Student: The target is a type IV Mrr restriction endonuclease domain-containing protein from an unclassified Candidatus Bathyarchaeota archaeon, possibly just one domain of it. The binder is a nanobody.

Target sequence: MSLIELTVEYFKAVGYDVRRDVELQGRWNIRWKFDLLLEDDFGLLRGVWIRNWKRTVGVNVVLMLDRASEDVGLGKPLLIANGFSISAYAYATRRGIELLTFEEILGFLRKSAMMPHRYIPE

Starting nanobody: QVQLVETGGGLVQPGGSLKLSCAASGSIGEINPVGWYRQAPGKQRELVATMSRKGRSNSEDSVKGRFTISRDNAKNTVYLQMNSLKPEDTAVYYCNALFLGSKVSLYWGQGTQVTVSS

Modelled complex:
Amino acid sequence: MSLIELTVEYFKAVGYDVRRDVELQGRWNIRWKFDLLLEDDFGLLRGVWIRNWKRTVGVNVVLMLDRASEDVGLGKPLLIANGFSISAYAYATRRGIELLTFEEILGFLRKSAMMPHRYIPE
Amino acid sequence: QVQLVETGGGLVQPGGSLKLSCAASGSIGEINPVGWYRQAPGKQRELVATMSRKGRSNSEDSVKGRFTISRDNAKNTVYLQMNSLKPEDTAVYYCNALFLGSKVSLYWGQGTQVTVSS
């Protein structure tokens, strides 16, 4: 099971309907791609970016996700990566953006017995 | 194509009520999550209330207990009942709906003005 597939299973397990590879229209003829679109039990929609990079994700990526989410009229976006800079966490906290690591996702799935004992990153 | 049209806005005194409607033209297809948003002059658009495909709903804290989202699937219409209106509720109100066709699409209406003033 790929990291993307495990991420989808994570969101399903925490209660979301999940759609992959969603493109939504923004302002000024900009179309924004989201790796996932989440819908909770009350109809709240959240856009998700997944960045499986070896290096940490910086604040510029979080800022761009914030702009993409607001441009399409959604709130509470979520970014998934292997790690984030201190400035990325600071910006995300101020803006209500959730940052998750693949390690956190795999940790949750292991406790829920939803994945093999062996972790295979990437 | 689907178009969403909001109606029911207007001028109302503080403490008054309005019921907004959001009618979808054409076939809406699958039942979709729907939402109401508002934007006051000089402010960002903010969420007011949402409703899932199953009819479960939630409202933002600032309007909880005063605003109620509902839908009539037979009429392809979404409603926002607004009670105990306050001047800070003054805004343009927009509805949206997600369509789950061959591509996922999010549609927005043009908005309807609500003004709460004595």

Where is the site?

Tutor: It spans the target's D41–F42 loop, strand residues including R19, E39 and L45, and a patch around G73 and L74. Numbering is sequential along each chain, with no antibody scheme. All structures and binding outcomes here are computed predictions, not laboratory measurements.

Student: The starting design is the current lead. Where does the nanobody variant P33Y/S52Y land relative to it?

Tutor: Far below, in predicted binding. In the lead, P33 of CDR1 rests against the target's E39, G43 and L45, while S52 of CDR2 hydrogen-bonds to the backbone of target D41 and F42. The variant has no reliable placement, perhaps because tyrosine crowds these close approaches.

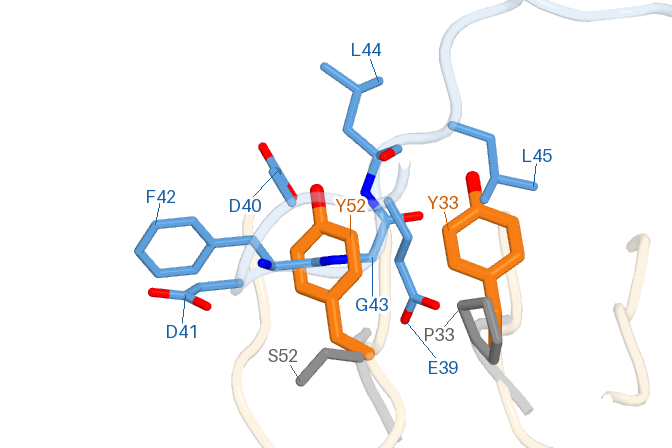
P33Y/S52Y laid onto the starting pose near target E39 to L45, with old side chains gray, new ones orange and target residues blue. In every panel, a dashed line is a polar contact in that particular model; the text follows the consensus of the predictions, so the two can differ.

Student: Does M51R/S52W push affinity up or down?

Tutor: Sharply down, the prediction says. Both original CDR2 residues pair their backbones with that of target F42, and the variant cannot be positioned with confidence. Backbone pairing needs the chains close together, which a bulky tryptophan may prevent.

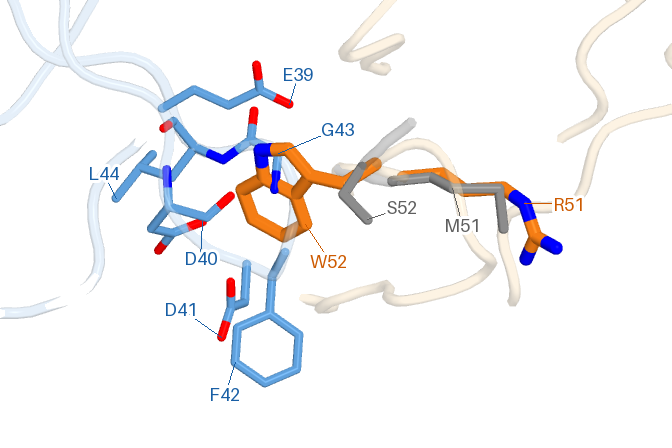
M51R/S52W laid onto the starting pose, beside target E39 to L44.

Student: Is binding diminished with L98R/L100V?

Tutor: Yes, greatly, as modelled, and the binding geometry is uncertain. In the lead's CDR3, L98 nestles against target L37 and L45, and L100 lies against target R19. Burying arginine's charge among leucines is a plausible problem.

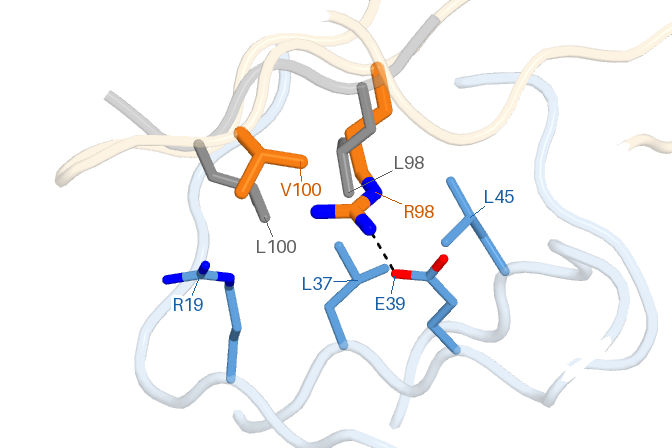
L98R/L100V with target R19, L37, E39 and L45.

Student: Suppose we introduce S52Y/R56F. What happens?

Tutor: Predicted binding falls steeply, with no trustworthy pose. The binder's R56 lies along target D41 and F42 and forms a salt bridge with D41, which phenylalanine cannot do. But this is also another ring at 52, so the cause is ambiguous.

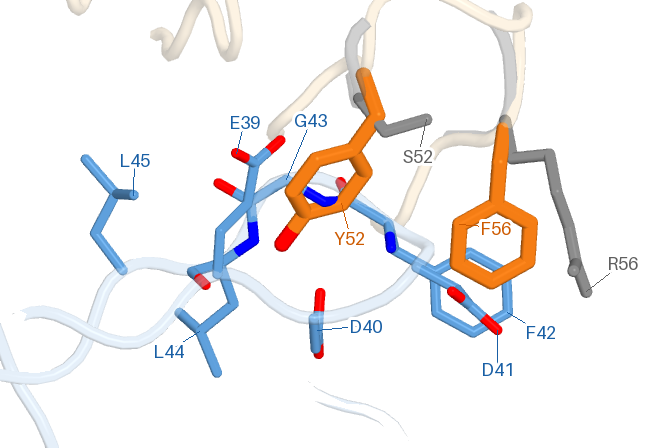
S52Y/R56F laid onto the starting pose, near target D41, F42 and G43.

Student: Where does S52D/R53M/L100G land?

Tutor: Far below the current lead in the predictions, without a dependable pose. Methionine cannot keep R53's salt bridges to target D17 and E39, and glycine leaves no side chain to meet R19. Aspartate at 52 may also be repelled by the target's acidic D40 and D41.

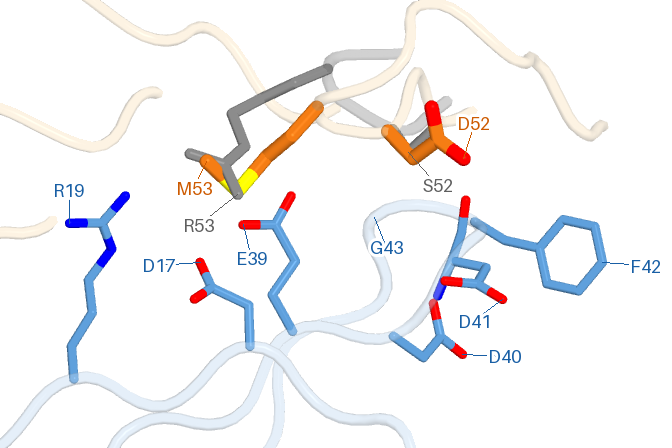
S52D/R53M with target D17, R19, E39, D41 and F42.

Student: What's your opinion of S52N/N58R, up or down?

Tutor: Up, by prediction, so it becomes the current lead. N52 keeps the hydrogen bond to the target's D41 backbone and settles against that residue, though its own backbone bond to F42 goes. R58 still leans on F42, as asparagine did, and adds a salt bridge to D40. A neutral donor and a positive charge plausibly suit this acidic loop, but their contributions can't be separated.

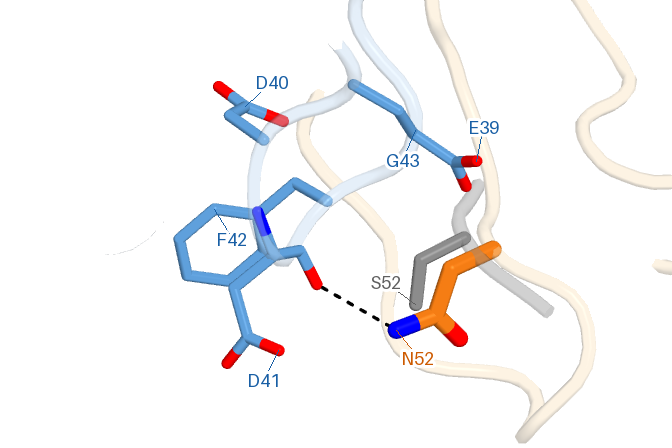
S52N beside target E39 to G43.

Student: Does R58W/L100I/L106G weaken binding?

Tutor: Yes, heavily, according to the model. W58 touches target F42 and L44 but gives up the D40 salt bridge, while I100 still meets R19. In CDR3, G106 trades leucine's hydrophobic contact with target L24 and L74 for backbone bonds to E23 and Q25. The binder's M51 also loses its pairing with F42, so the new contacts apparently fail to repay the losses.

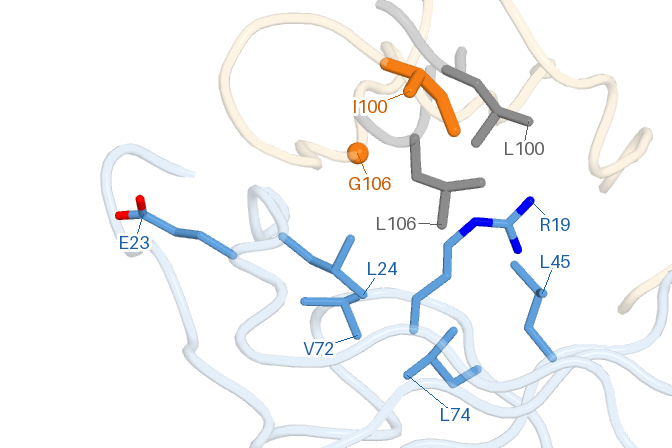
L100I/L106G among target R19, E23, L24 and L74.

Student: What happens if we introduce P33S/L100V?

Tutor: Predicted binding increases, and both replacements join the current lead. S33 stays against target E39 and G43 but leaves L45, and V100 only grazes R19. These reduced contacts don't explain the gain. Valine's acceptability here does point to L98R as the likelier problem in L98R/L100V.

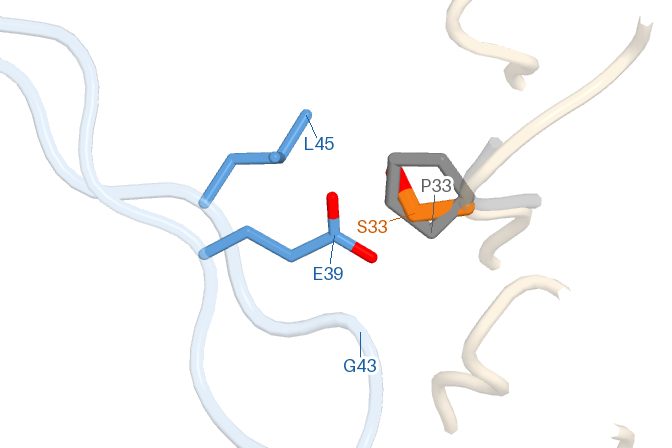
P33S with target E39, G43 and L45.

Student: How does S33A/L98I compare with that lead?

Tutor: It is predicted to land below. A33 touches target E39 and G43 just as serine does. I98 keeps L45 but loses L37, and the binder's L106 parts from target L74. Isoleucine branches nearer the backbone and may fit this hydrophobic surface less well, though the lost serine hydroxyl could matter too.

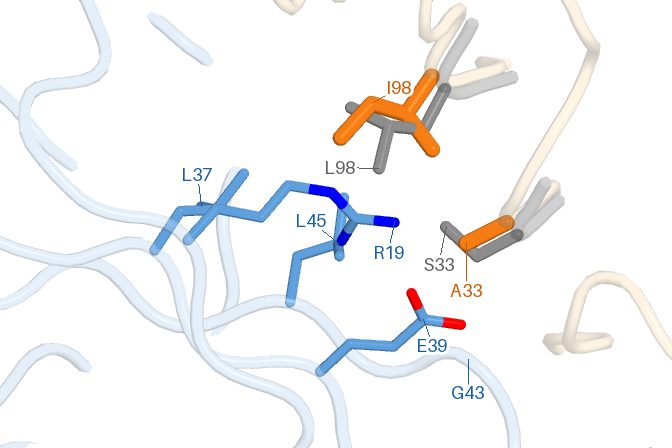
S33A/L98I with target R19, L37, E39, G43 and L45.

Student: Which way does N52S/R58Y/L106R move affinity?

Tutor: The computed affinity goes far down. S52 retains the bond to the target's D41 backbone, and Y58 still rests on F42, but M51's backbone pairing with F42 disappears. R106 abandons target L24 and L74 to hydrogen-bond with the backbone of V72 and G73. Polar bonds seem a poor substitute for leucine there, although any of these replacements could contribute.

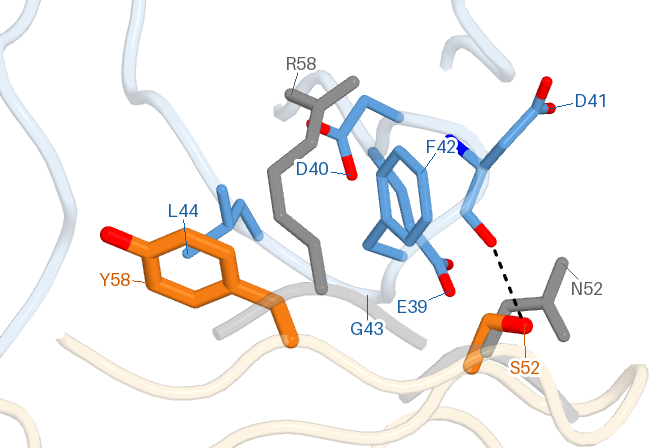
N52S/R58Y beside target D40, D41, F42 and L44.

Student: Is binding diminished in S33N/N52T?

Tutor: Yes, a large loss is expected. N33 gains hydrogen bonds to target E39 and the G43 backbone, but T52 loses the bond to D41 and keeps only contact with F42. The binder's M51, L98 and L106 also let go of target F42, L45 and L74, respectively. A local gain appears to come with a poorer fit across the site.

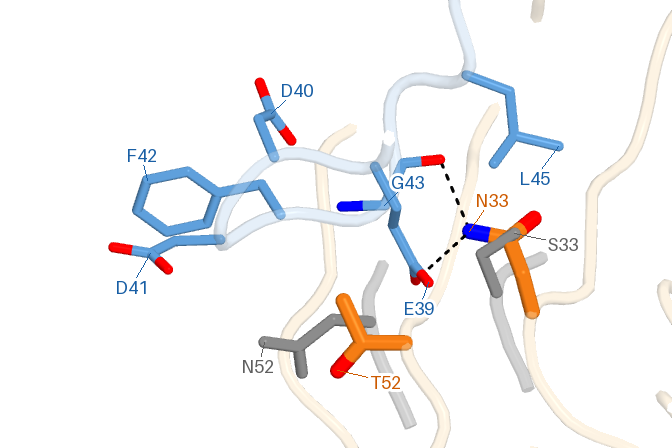
S33N/N52T with target E39, D41, F42, G43 and L45.

Student: Say we make L98D/V104T. What follows?

Tutor: Modelled binding decreases. D98 forms a salt bridge with target R19 and still touches L45, but loses L37 and sits near the like-charged E39. In CDR3, V104 lies against target R19 and V22, whereas T104 merely brushes that area. Repulsion and lost hydrophobic contact probably outweigh the salt bridge.

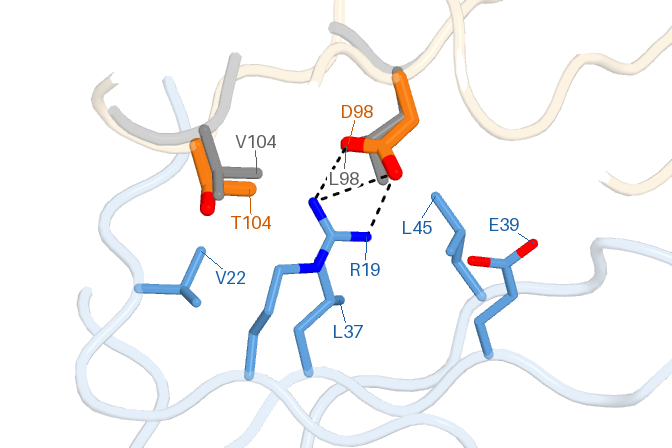
L98D/V104T with target R19, V22, L37, E39 and L45.

Student: Where does S33Y/R53K/V100D land?

Tutor: Far below the current lead, as predicted. Y33 touches target G43 and L45 but leaves E39. R53 only skims E39 in this lead, and K53 finds no lasting partner. D100 gains a salt bridge to R19, yet the binder's M51 and L106 lose target F42 and L74. Tyrosine at 33 may be wedging the surfaces apart.

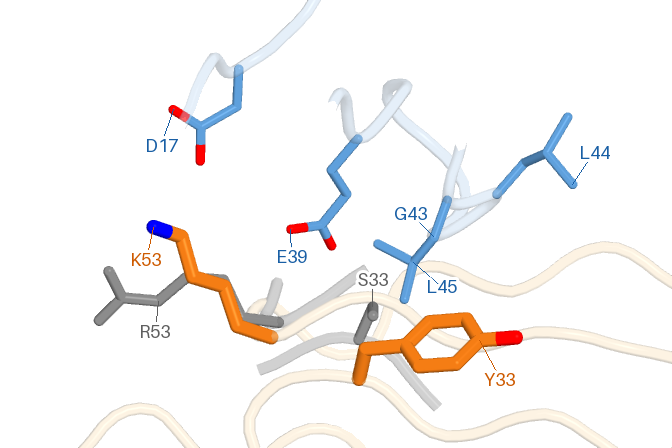
S33Y/R53K with target D17, E39, G43 and L45.

Student: Would you expect R53W/L98W to raise or lower affinity?

Tutor: The prediction lowers it greatly. W53 makes no sustained target contact. W98 keeps leucine's partners, target L37 and L45, and extends to L24 and L74, while the binder's L106 loses L74. The large ring may be displacing a neighbor that already serves that patch.

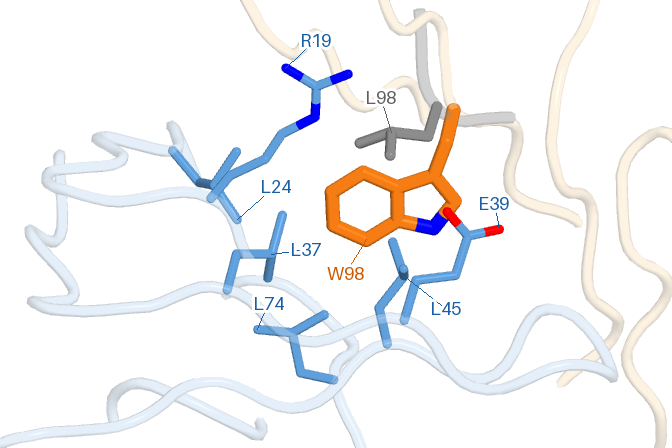
L98W among target L24, L37, L45 and L74.

Student: Does binding suffer with N32H/V34A/S105E?

Tutor: No, it is predicted to improve, making this the current lead. In CDR1, N32 hardly reaches target R19, whereas H32 hydrogen-bonds to both R19 and E39, as suits a ring that can donate and accept. The binder's S33 now bonds to E39 too. In CDR3, E105 forms a salt bridge with target R31, where serine had no steady partner. Position 34 has no stable target contact either way. The polar additions probably help, but none is tested alone.

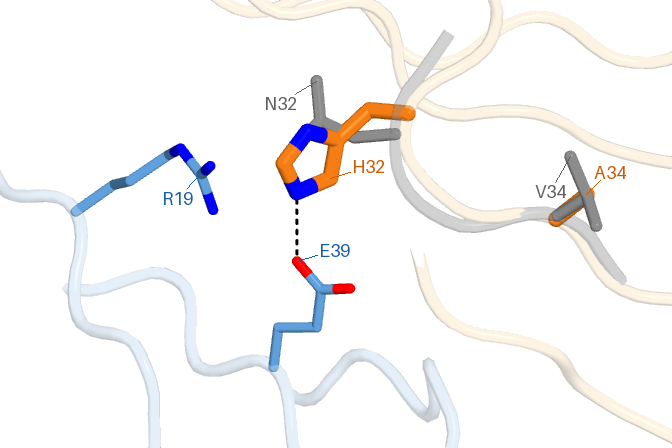
N32H/V34A with target R19 and E39.

Student: And if we introduce T50A/R58E/V100S?

Tutor: Predicted binding drops sharply, and the pose becomes unreliable. In the lead's CDR2, T50 hydrogen-bonds to the target's F42 backbone and fits against G43 and L44, while R58 pairs with D40. Alanine lacks the hydroxyl, and glutamate would probably repel D40. V100 has little contact to lose.

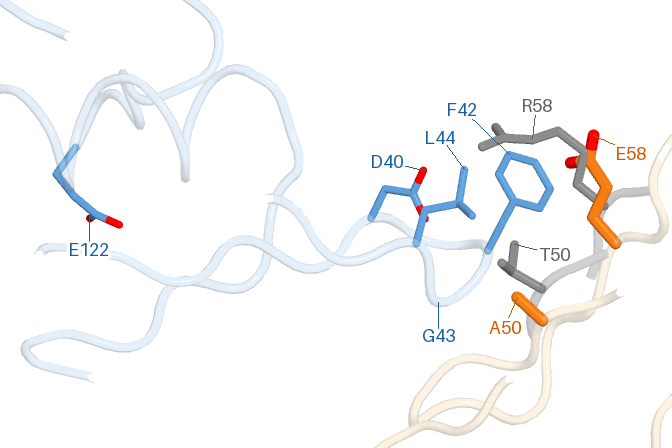
T50A/R58E with target D40, F42, G43 and L44.

Student: Where does T50I/R58F stand against the current lead?

Tutor: Below it, in the model. I50 touches target F42 and L44 but loses threonine's hydrogen bond. F58 keeps F42 but loses the D40 salt bridge. The binder's E105 and L106 also separate from target R31 and L74. Hydrophobic contact alone seems insufficient around this loop.

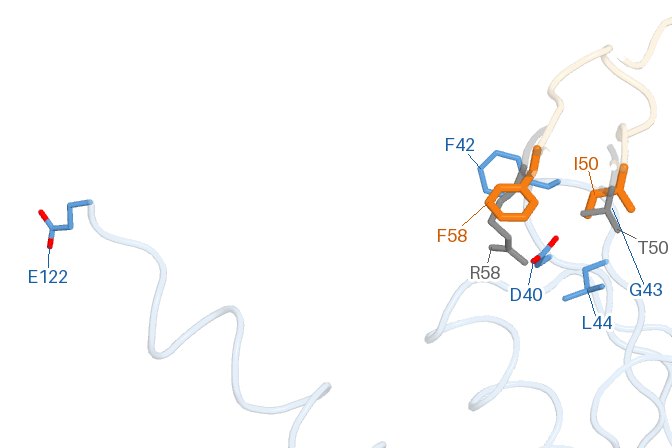
T50I/R58F with target D40, F42, G43 and L44.

Student: Does T50S/S57L send affinity up or down?

Tutor: Far down, by prediction. S50 preserves the bond to the target's F42 backbone but loses G43 and L44, suggesting that threonine's methyl group matters. S57 only grazes F42, and L57 has no consistent contact. The binder's M51 loses its backbone pairing and R56 no longer nestles against the loop, so either replacement may be unsettling CDR2.

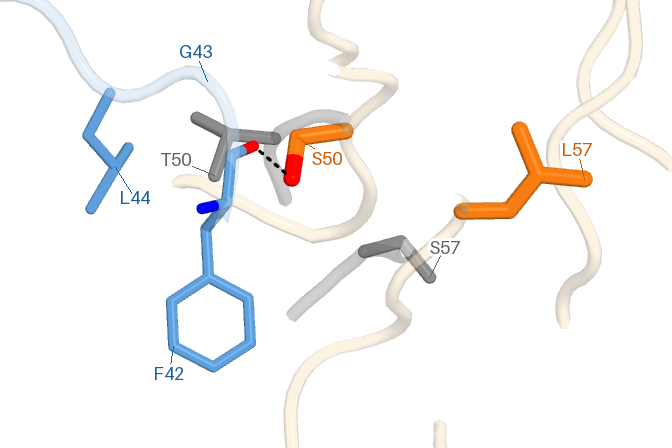
T50S/S57L with target F42, G43 and L44.

Student: Is binding diminished in R56I/S57W?

Tutor: No, it is predicted to be about the same, and the current lead stays. I56 gives up the salt bridge to target D41 but still rests on F42, which W57, like serine, just brushes. That salt bridge appears dispensable, at least in this pairing.

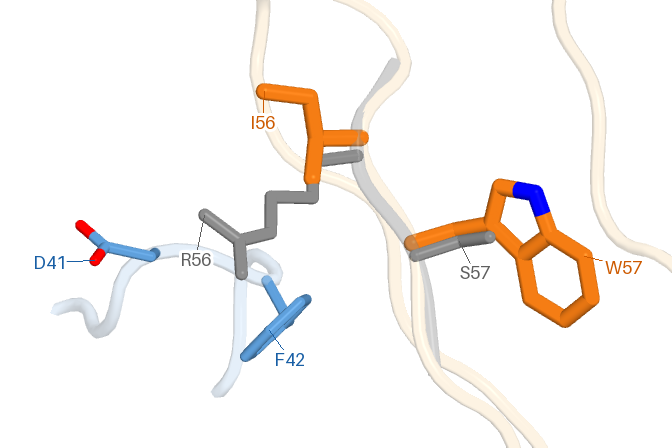
R56I/S57W with target D41 and F42.

Student: Which design is best overall?

Tutor: The one carrying N32H/P33S/V34A/S52N/N58R/L100V/S105E. Its predicted binding is far better than the starting design's, and its interface is modelled with confidence.

Final nanobody: QVQLVETGGGLVQPGGSLKLSCAASGSIGEIHSAGWYRQAPGKQRELVATMNRKGRSRSEDSVKGRFTISRDNAKNTVYLQMNSLKPEDTAVYYCNALFVGSKVELYWGQGTQVTVSS

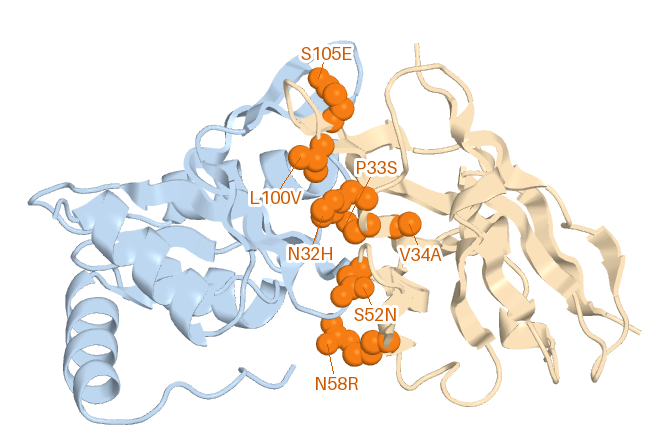
The final complex, with the target pale blue, the binder pale orange and side chains that differ from the start as orange spheres.

Student: So what does this target want from a binder?

Tutor: The predictions favor a close fit of CDR2 to the target's D40–G43 stretch. On the binder, that means threonine at 50 for its hydroxyl and methyl, intact backbone pairing at 51, a compact neutral donor such as asparagine at 52, and arginine at 58 facing D40. Position 56 seems more flexible.

They also favor histidine at binder position 32 and a small serine at 33 for target R19 and E39, and glutamate at 105 for R31. Leucines at 98 and 106 and valine at 104 suit the hydrophobic surface of target V22, L24, L45 and L74.

They disfavor bulky rings at binder positions 33, 52 and 98, acids at 52 and 58, charges at 98 and 106, and new contacts that cost the pairing with target F42 or the hold on L74. Because the replacements come in combinations, each preference remains an inference.